# A nanobody against a Caulobacter HEAT repeat protein

The target, a HEAT repeat domain-containing protein from an unclassified Caulobacter: MVSPNAADLETLETLSDGKARNALALRLAESKTPRLAEVLIRMIGRPDLRNDRGTLVHALGHYDCSDHLNFLVDLVIDGGWEVAHEAFQIIDLIETVEGDDAERALASTTMALSKVDIEDWRRELFEDILDMFE

The starting nanobody: QVQLVETGGGLVQAGGSLRLSCAASGNISSFNVLGWYRQAPGKQRELVAAILSDGDTLYADSVQGRFTISRDNAKNAVYLQMNSLTPEDTAVYFCNAVRLSVTLRVRGPHYWGQGTQVTVSS

Computed backbone of the complex, before any changes:
Amino acid sequence: MVSPNAADLETLETLSDGKARNALALRLAESKTPRLAEVLIRMIGRPDLRNDRGTLVHALGHYDCSDHLNFLVDLVIDGGWEVAHEAFQIIDLIETVEGDDAERALASTTMALSKVDIEDWRRELFEDILDMFE
Amino acid sequence: QVQLVETGGGLVQAGGSLRLSCAASGNISSFNVLGWYRQAPGKQRELVAAILSDGDTLYADSVQGRFTISRDNAKNAVYLQMNSLTPEDTAVYFCNAVRLSVTLRVRGPHYWGQGTQVTVSS
């Protein structure tokens, strides 16, 4: 028999019902369930969940994401509207990062800002990220 | 106070190569991010290549595979090797150096060169 948290984490990764999955993710995040952050990061990267990740990203914000700055920046660069805005909400809470992470975030966001045909809302998020280095 | 000076620009035919150099008056090993930007007439300045403190490099899609950024800390210099040039590469190229804080929203110094013109003729 697995522990209640281990069973809940396994259920979270296997649930096909998006509403139930989102409710479980939020409950586990509000309880600060150990190892949920790693599970959420894995699920957010799954192609089959691509259009149903917003709540998972929101739930990730219950954890200290200072070690995940560039994962979150990549979500702002490549994610849809909800995912990008949820990711930025988490980025905005980070106060300190490893220097290598700051270097990469600055460079990748600066390059993304130079691309043609960026949506206005995405350009604003890039500019907000770059303001963190100014 | 650090000064950056670009050299190596000029006129080149399409398909040709140029090597840009950026000489720093201060110690470039103290900077976290070194980069080359370019600005074509009527366009926004864009980052085309960056080299990070660990030696990793990033390139804009438009130059990937054609441009190579490098640094030489002993010579206090940053370089941009530009191959297979096209008229769309025509721009003023600027060297940039950044020292970052690990505390976000605490500004570290950013330095810019004055630029060097690159013109690619068809």

The site comprised a target helix carrying E103 to M111, the preceding stretch from D92 to D100, and the C-terminal residues M132 to E134. The nanobody's CDR1, CDR2 and framework lay against the helix, while CDR3 reached all three parts. Numbering is sequential along each chain rather than by an antibody scheme.

All structures and changes in binding described here were predicted, not measured. Each candidate was made from the best design so far, called the reference, and compared with it.

## CDR2 and CDR3 along the acidic surface

The first candidate combined D54->N in CDR2 with H110->F in CDR3. Binder D54 had sat near the like charge of target D100, and binder H110 had grazed target F133. Predicted binding improved, and this candidate became the reference. Both new side chains touched the target only lightly. Relief of charge repulsion was a plausible cause, although neither mutation was tested alone.

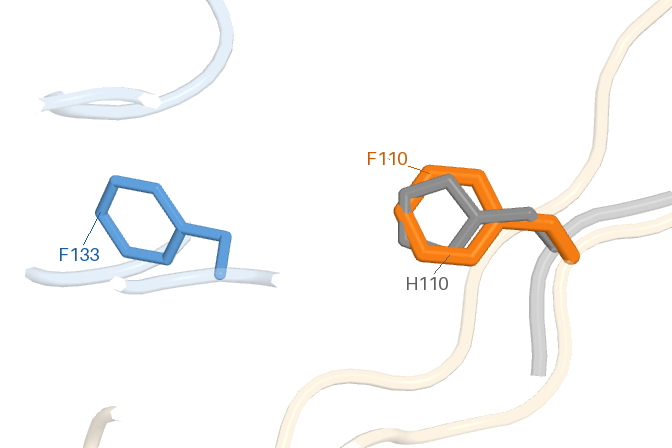
H110->F beside target F133, with the old side chain gray, the new one orange and the target blue. Throughout, dashed lines are the polar contacts of just the one model drawn; the description keeps to bonds found in a majority of the models.

Next came N54->V with R107->Q. Binder N54 had brushed target D100 and E103, and binder R107 had rested on target E134. So mutated, the nanobody was expected to bind about as strongly, and the reference stood. V54 stayed at the edge of target D100, while Q107 lay against target F133, suggesting some latitude at both positions.

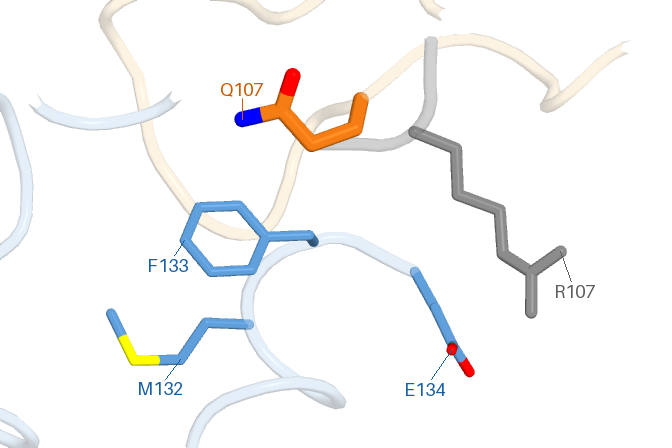
R107->Q near target M132, F133 and E134.

L58->Y and L104->W enlarged two leucines. Binder L58 had covered target A107, S108 and M111. Binder L104 had nestled among target I94, E95, V97, M132 and F133, with a backbone hydrogen bond to E95. Predicted binding was judged far worse, and the pair was dropped. No reliable pose emerged. Crowding by either ring was possible but could not be confirmed.

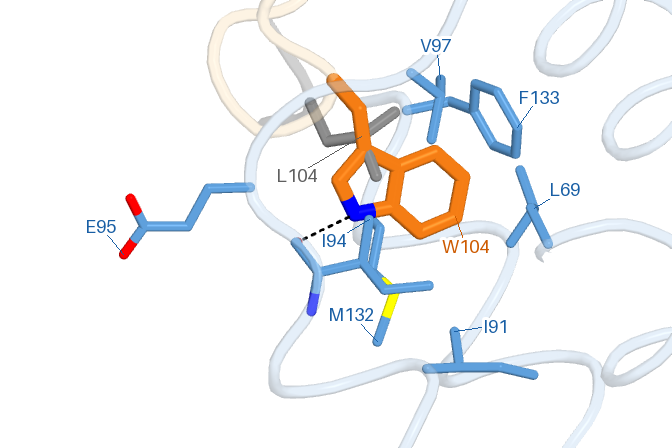
L104->W among target I94, E95, V97, M132 and F133.

Another candidate paired V102->T with R107->K. Binder V102 had shared a backbone hydrogen bond with target V97, and binder R107 still lay on target E134. Introducing the pair raised predicted binding and gave a new reference. T102 kept the backbone bond, while K107 contacted target F133 and E134 and hydrogen-bonded to the backbone of target D131 and E134. Binder N54 also gained a bond to target D100, and binder R105 one to the backbone of target I91. Lysine may have suited the acidic chain end, but its share could not be separated from threonine's.

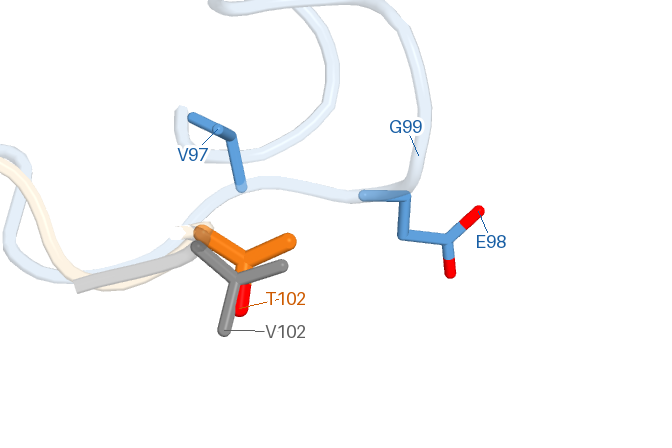
V102->T beside target V97, E98 and G99.

## The CDR3 tip and the CDR2 turn

T103->S and K107->A trimmed two binder side chains, which had contacted target T96 and the target's C-terminus, respectively. The result was a looser predicted binder and was set aside. S103 only skimmed target E95 and T96, and A107 still touched target E134 but formed no hydrogen bonds. Lost packing, lost polar contacts or both could have been responsible.

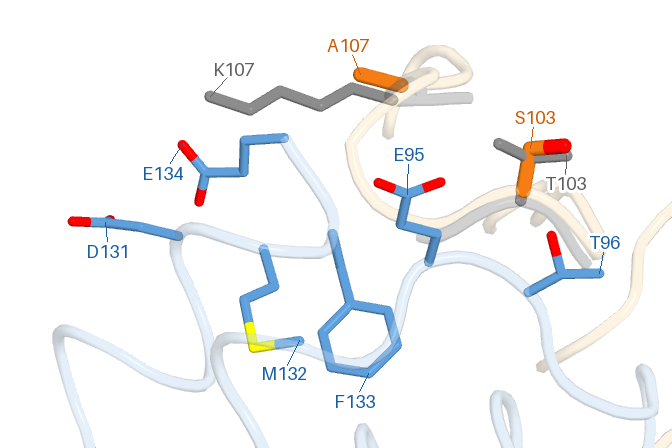
K107->A and T103->S near target E95, T96 and D131 to E134.

S101->G removed a binder side chain that had scarcely reached target A102. The computed verdict was an equivalent binder, leaving the reference in place. Glycine made the same glancing contact, so the serine probably contributed little.

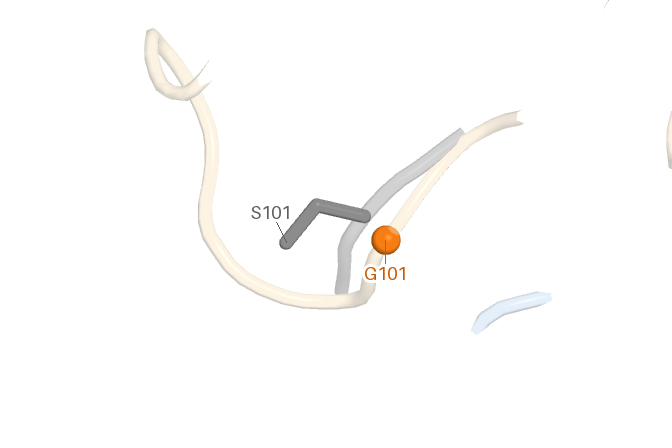
S101->G, with no target residue close enough to be drawn.

L104->I moved a branch point in the binder residue seated among target I94, V97, M132 and F133. Predicted binding was impaired, and leucine was retained. Isoleucine kept the same partners and the backbone bond to target E95, but binder R105 lost its bond to target I91, and binder F110 its packing on target F133. Branching nearer the backbone may have shifted the loop, implying that shape mattered as well as hydrophobicity.

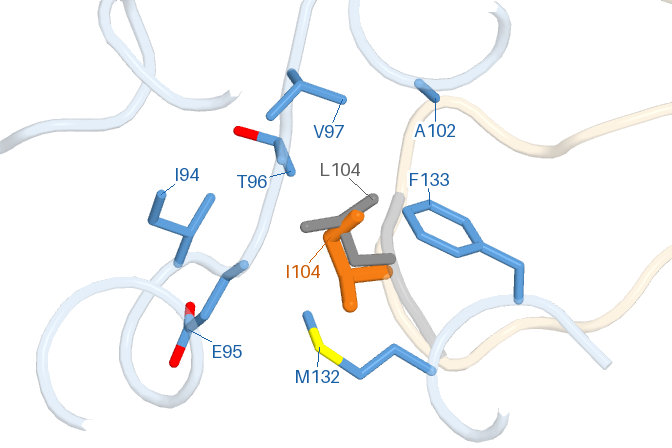
L104->I among target I94, E95, V97, M132 and F133.

In CDR2, S53->R replaced a serine that had hydrogen-bonded to target E103 through both backbone and side chain. With this mutation the nanobody was expected to bind less strongly, so serine stayed. R53 kept only the backbone bond, and binder N54 lost its bond to target D100. A small, well-placed hydroxyl apparently served this acidic patch better than a long cation.

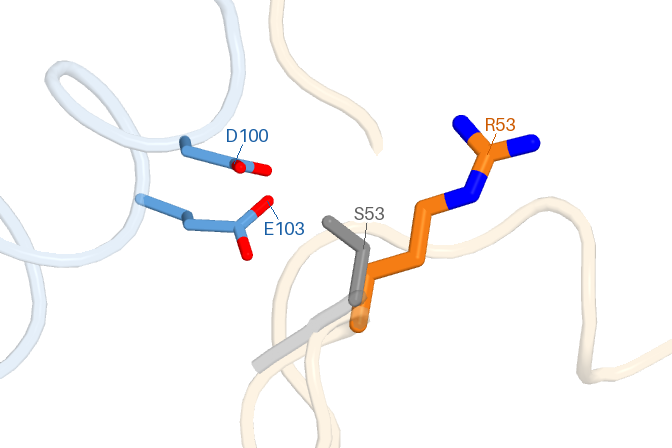
S53->R near target D100 and E103.

R105->E reversed a charge in CDR3. Binder R105 had formed a salt bridge with target D92, hydrogen-bonded to the backbone of target I91, D92, I94 and M132, and packed on M132. Its replacement was judged worse in predicted binding and was not kept. E105 merely grazed target F133, and a new backbone bond from binder V106 to that residue did not compensate. Glutamate cannot donate arginine's side-chain hydrogen bonds and was probably repelled by target D92.

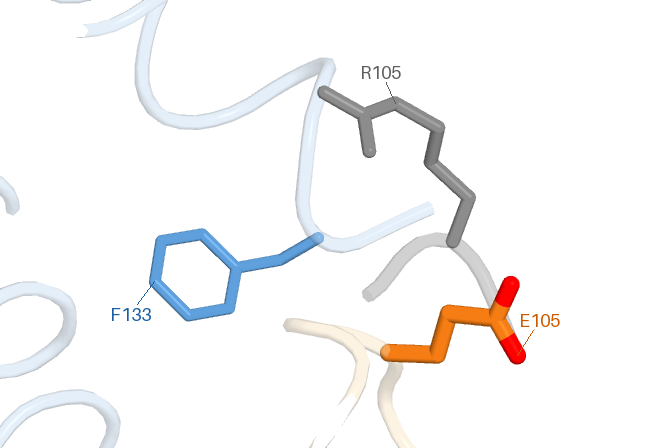
R105->E near target F133, with the old binder laid onto the new pose.

The next candidate carried S29->A in CDR1 and V106->G in CDR3. Binder S29 had made no consistent target contact, and binder V106 had only brushed target M132. Introducing both lowered predicted binding sharply, and neither was adopted. A29 remained out of contact and G106 skimmed target M132 and F133, which did little to explain so large a change. Glycine may have loosened the loop, since binder R105 and K107 on either side lost bonds to the target backbone.

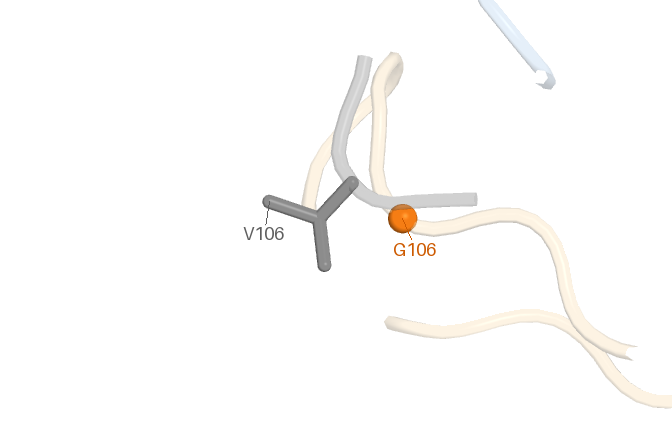
V106->G, with no target residue near enough to be shown.

L58->F and L104->K returned to the binder leucines on the target helix and in the pocket beside target M132 and F133. This candidate was a far looser predicted binder and was discarded. Its pose could not be modelled with confidence. Burying lysine among nonpolar groups would be costly, but the ring at binder position 58 could also have contributed.

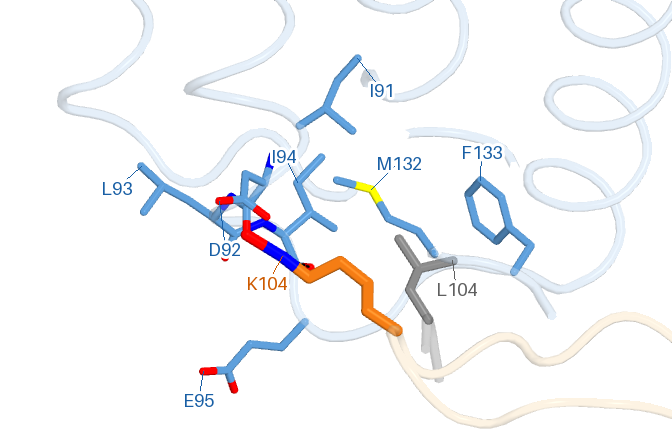
L104->K among target I91 to E95, M132 and F133.

## CDR3 between the target helix and C-terminus

F110->Y added a hydroxyl to a binder ring that by then lay against target L106, F133 and E134. The computed verdict was an impaired binder, so phenylalanine remained. Y110 kept only the contact with target E134. The hydroxyl may have drawn the ring away from its nonpolar partners.

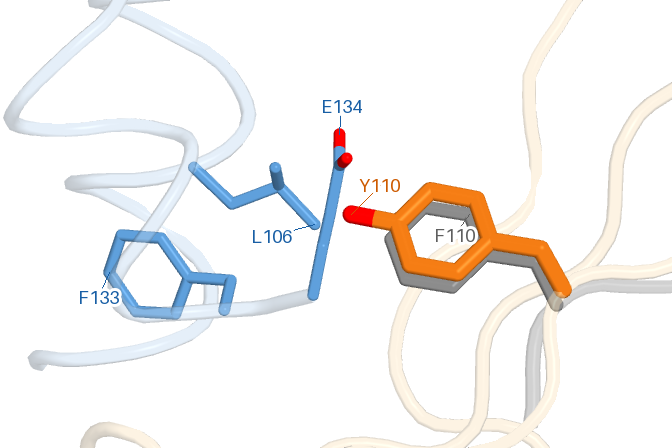
F110->Y beside target L106, F133 and E134.

N54->T with F110->W altered the same ring, along with the binder asparagine bonded to target D100. Predicted binding was essentially unchanged, and the reference was kept. T54 rested on target D100 without the bond. W110 packed on target L106 and E134 and hydrogen-bonded to the backbone of target F133. A larger ring thus seemed acceptable, though opposing effects could have cancelled.

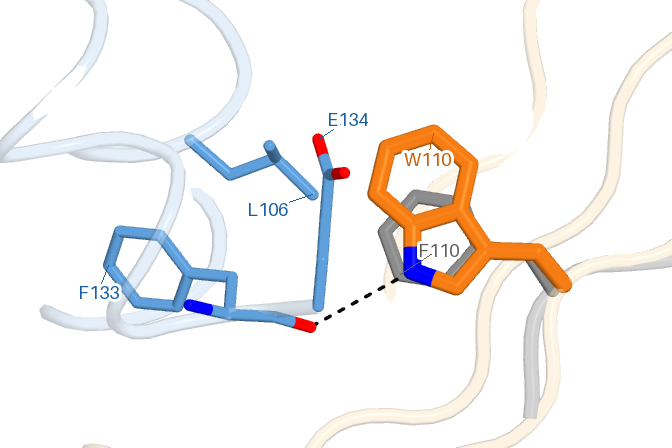
F110->W beside target L106, F133 and E134.

G108->N added a side chain where the binder had only just reached target F133. So mutated, the nanobody was expected to bind more strongly, and it became the reference. N108 hydrogen-bonded to the backbone of target F133, and binder T102 gained packing on target V97. These gains apparently outweighed several losses, including the bond from binder K107 to target D131.

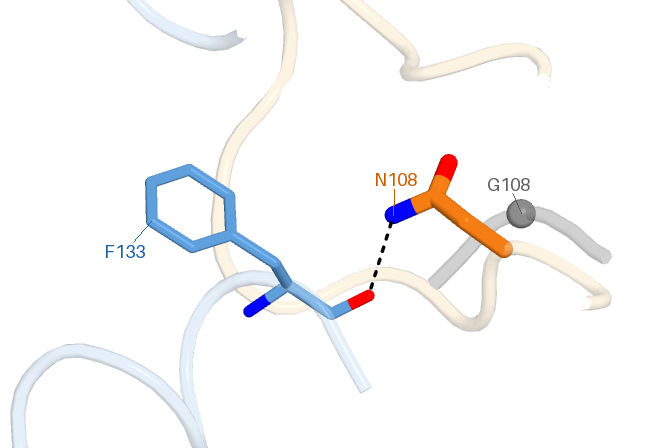
G108->N beside target F133.

L100->R placed a charge where the binder's leucine had packed on target A102, E103, L106 and F133. Predicted binding was judged far worse, and leucine was kept. No dependable pose was obtained. Despite nearby target E103, this largely nonpolar hollow probably could not accommodate a long, charged side chain.

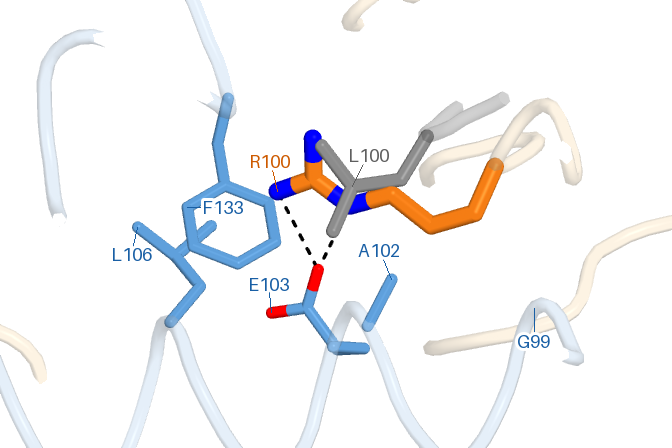
L100->R among target G99, A102, E103, L106 and F133.

## The whole interface

The best design carried D54->N, V102->T, R107->K, G108->N and H110->F. It had a confidently modelled interface and far better predicted binding than the starting nanobody.

Its sequence: QVQLVETGGGLVQAGGSLRLSCAASGNISSFNVLGWYRQAPGKQRELVAAILSNGDTLYADSVQGRFTISRDNAKNAVYLQMNSLTPEDTAVYFCNAVRLSTTLRVKNPFYWGQGTQVTVSS

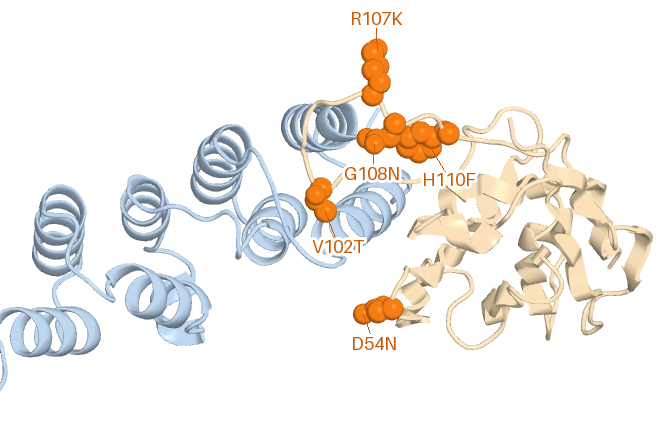
The final complex, with the target pale blue, the binder pale orange and side chains that differ from the start as orange spheres.

The predictions favored leucines at binder positions 100 and 104, filling the nonpolar hollows around target F133. They favored precise polar partners too: binder R105 for target D92 and the nearby backbone, binder S53 for target E103, and binder N108 for the backbone of target F133. Binder position 110 suited phenylalanine, or possibly tryptophan, against target L106. With less certainty, because the mutations came in pairs, they supported a neutral residue at binder position 54, the combination of binder T102 and K107, and retention of binder L58 and V106.

The predictions argued against arginine at binder positions 53 or 100, an acid at 105, tyrosine at 110 and even isoleucine at 104. Although the target site was acidic, added positive charge was no substitute for a side chain that fitted.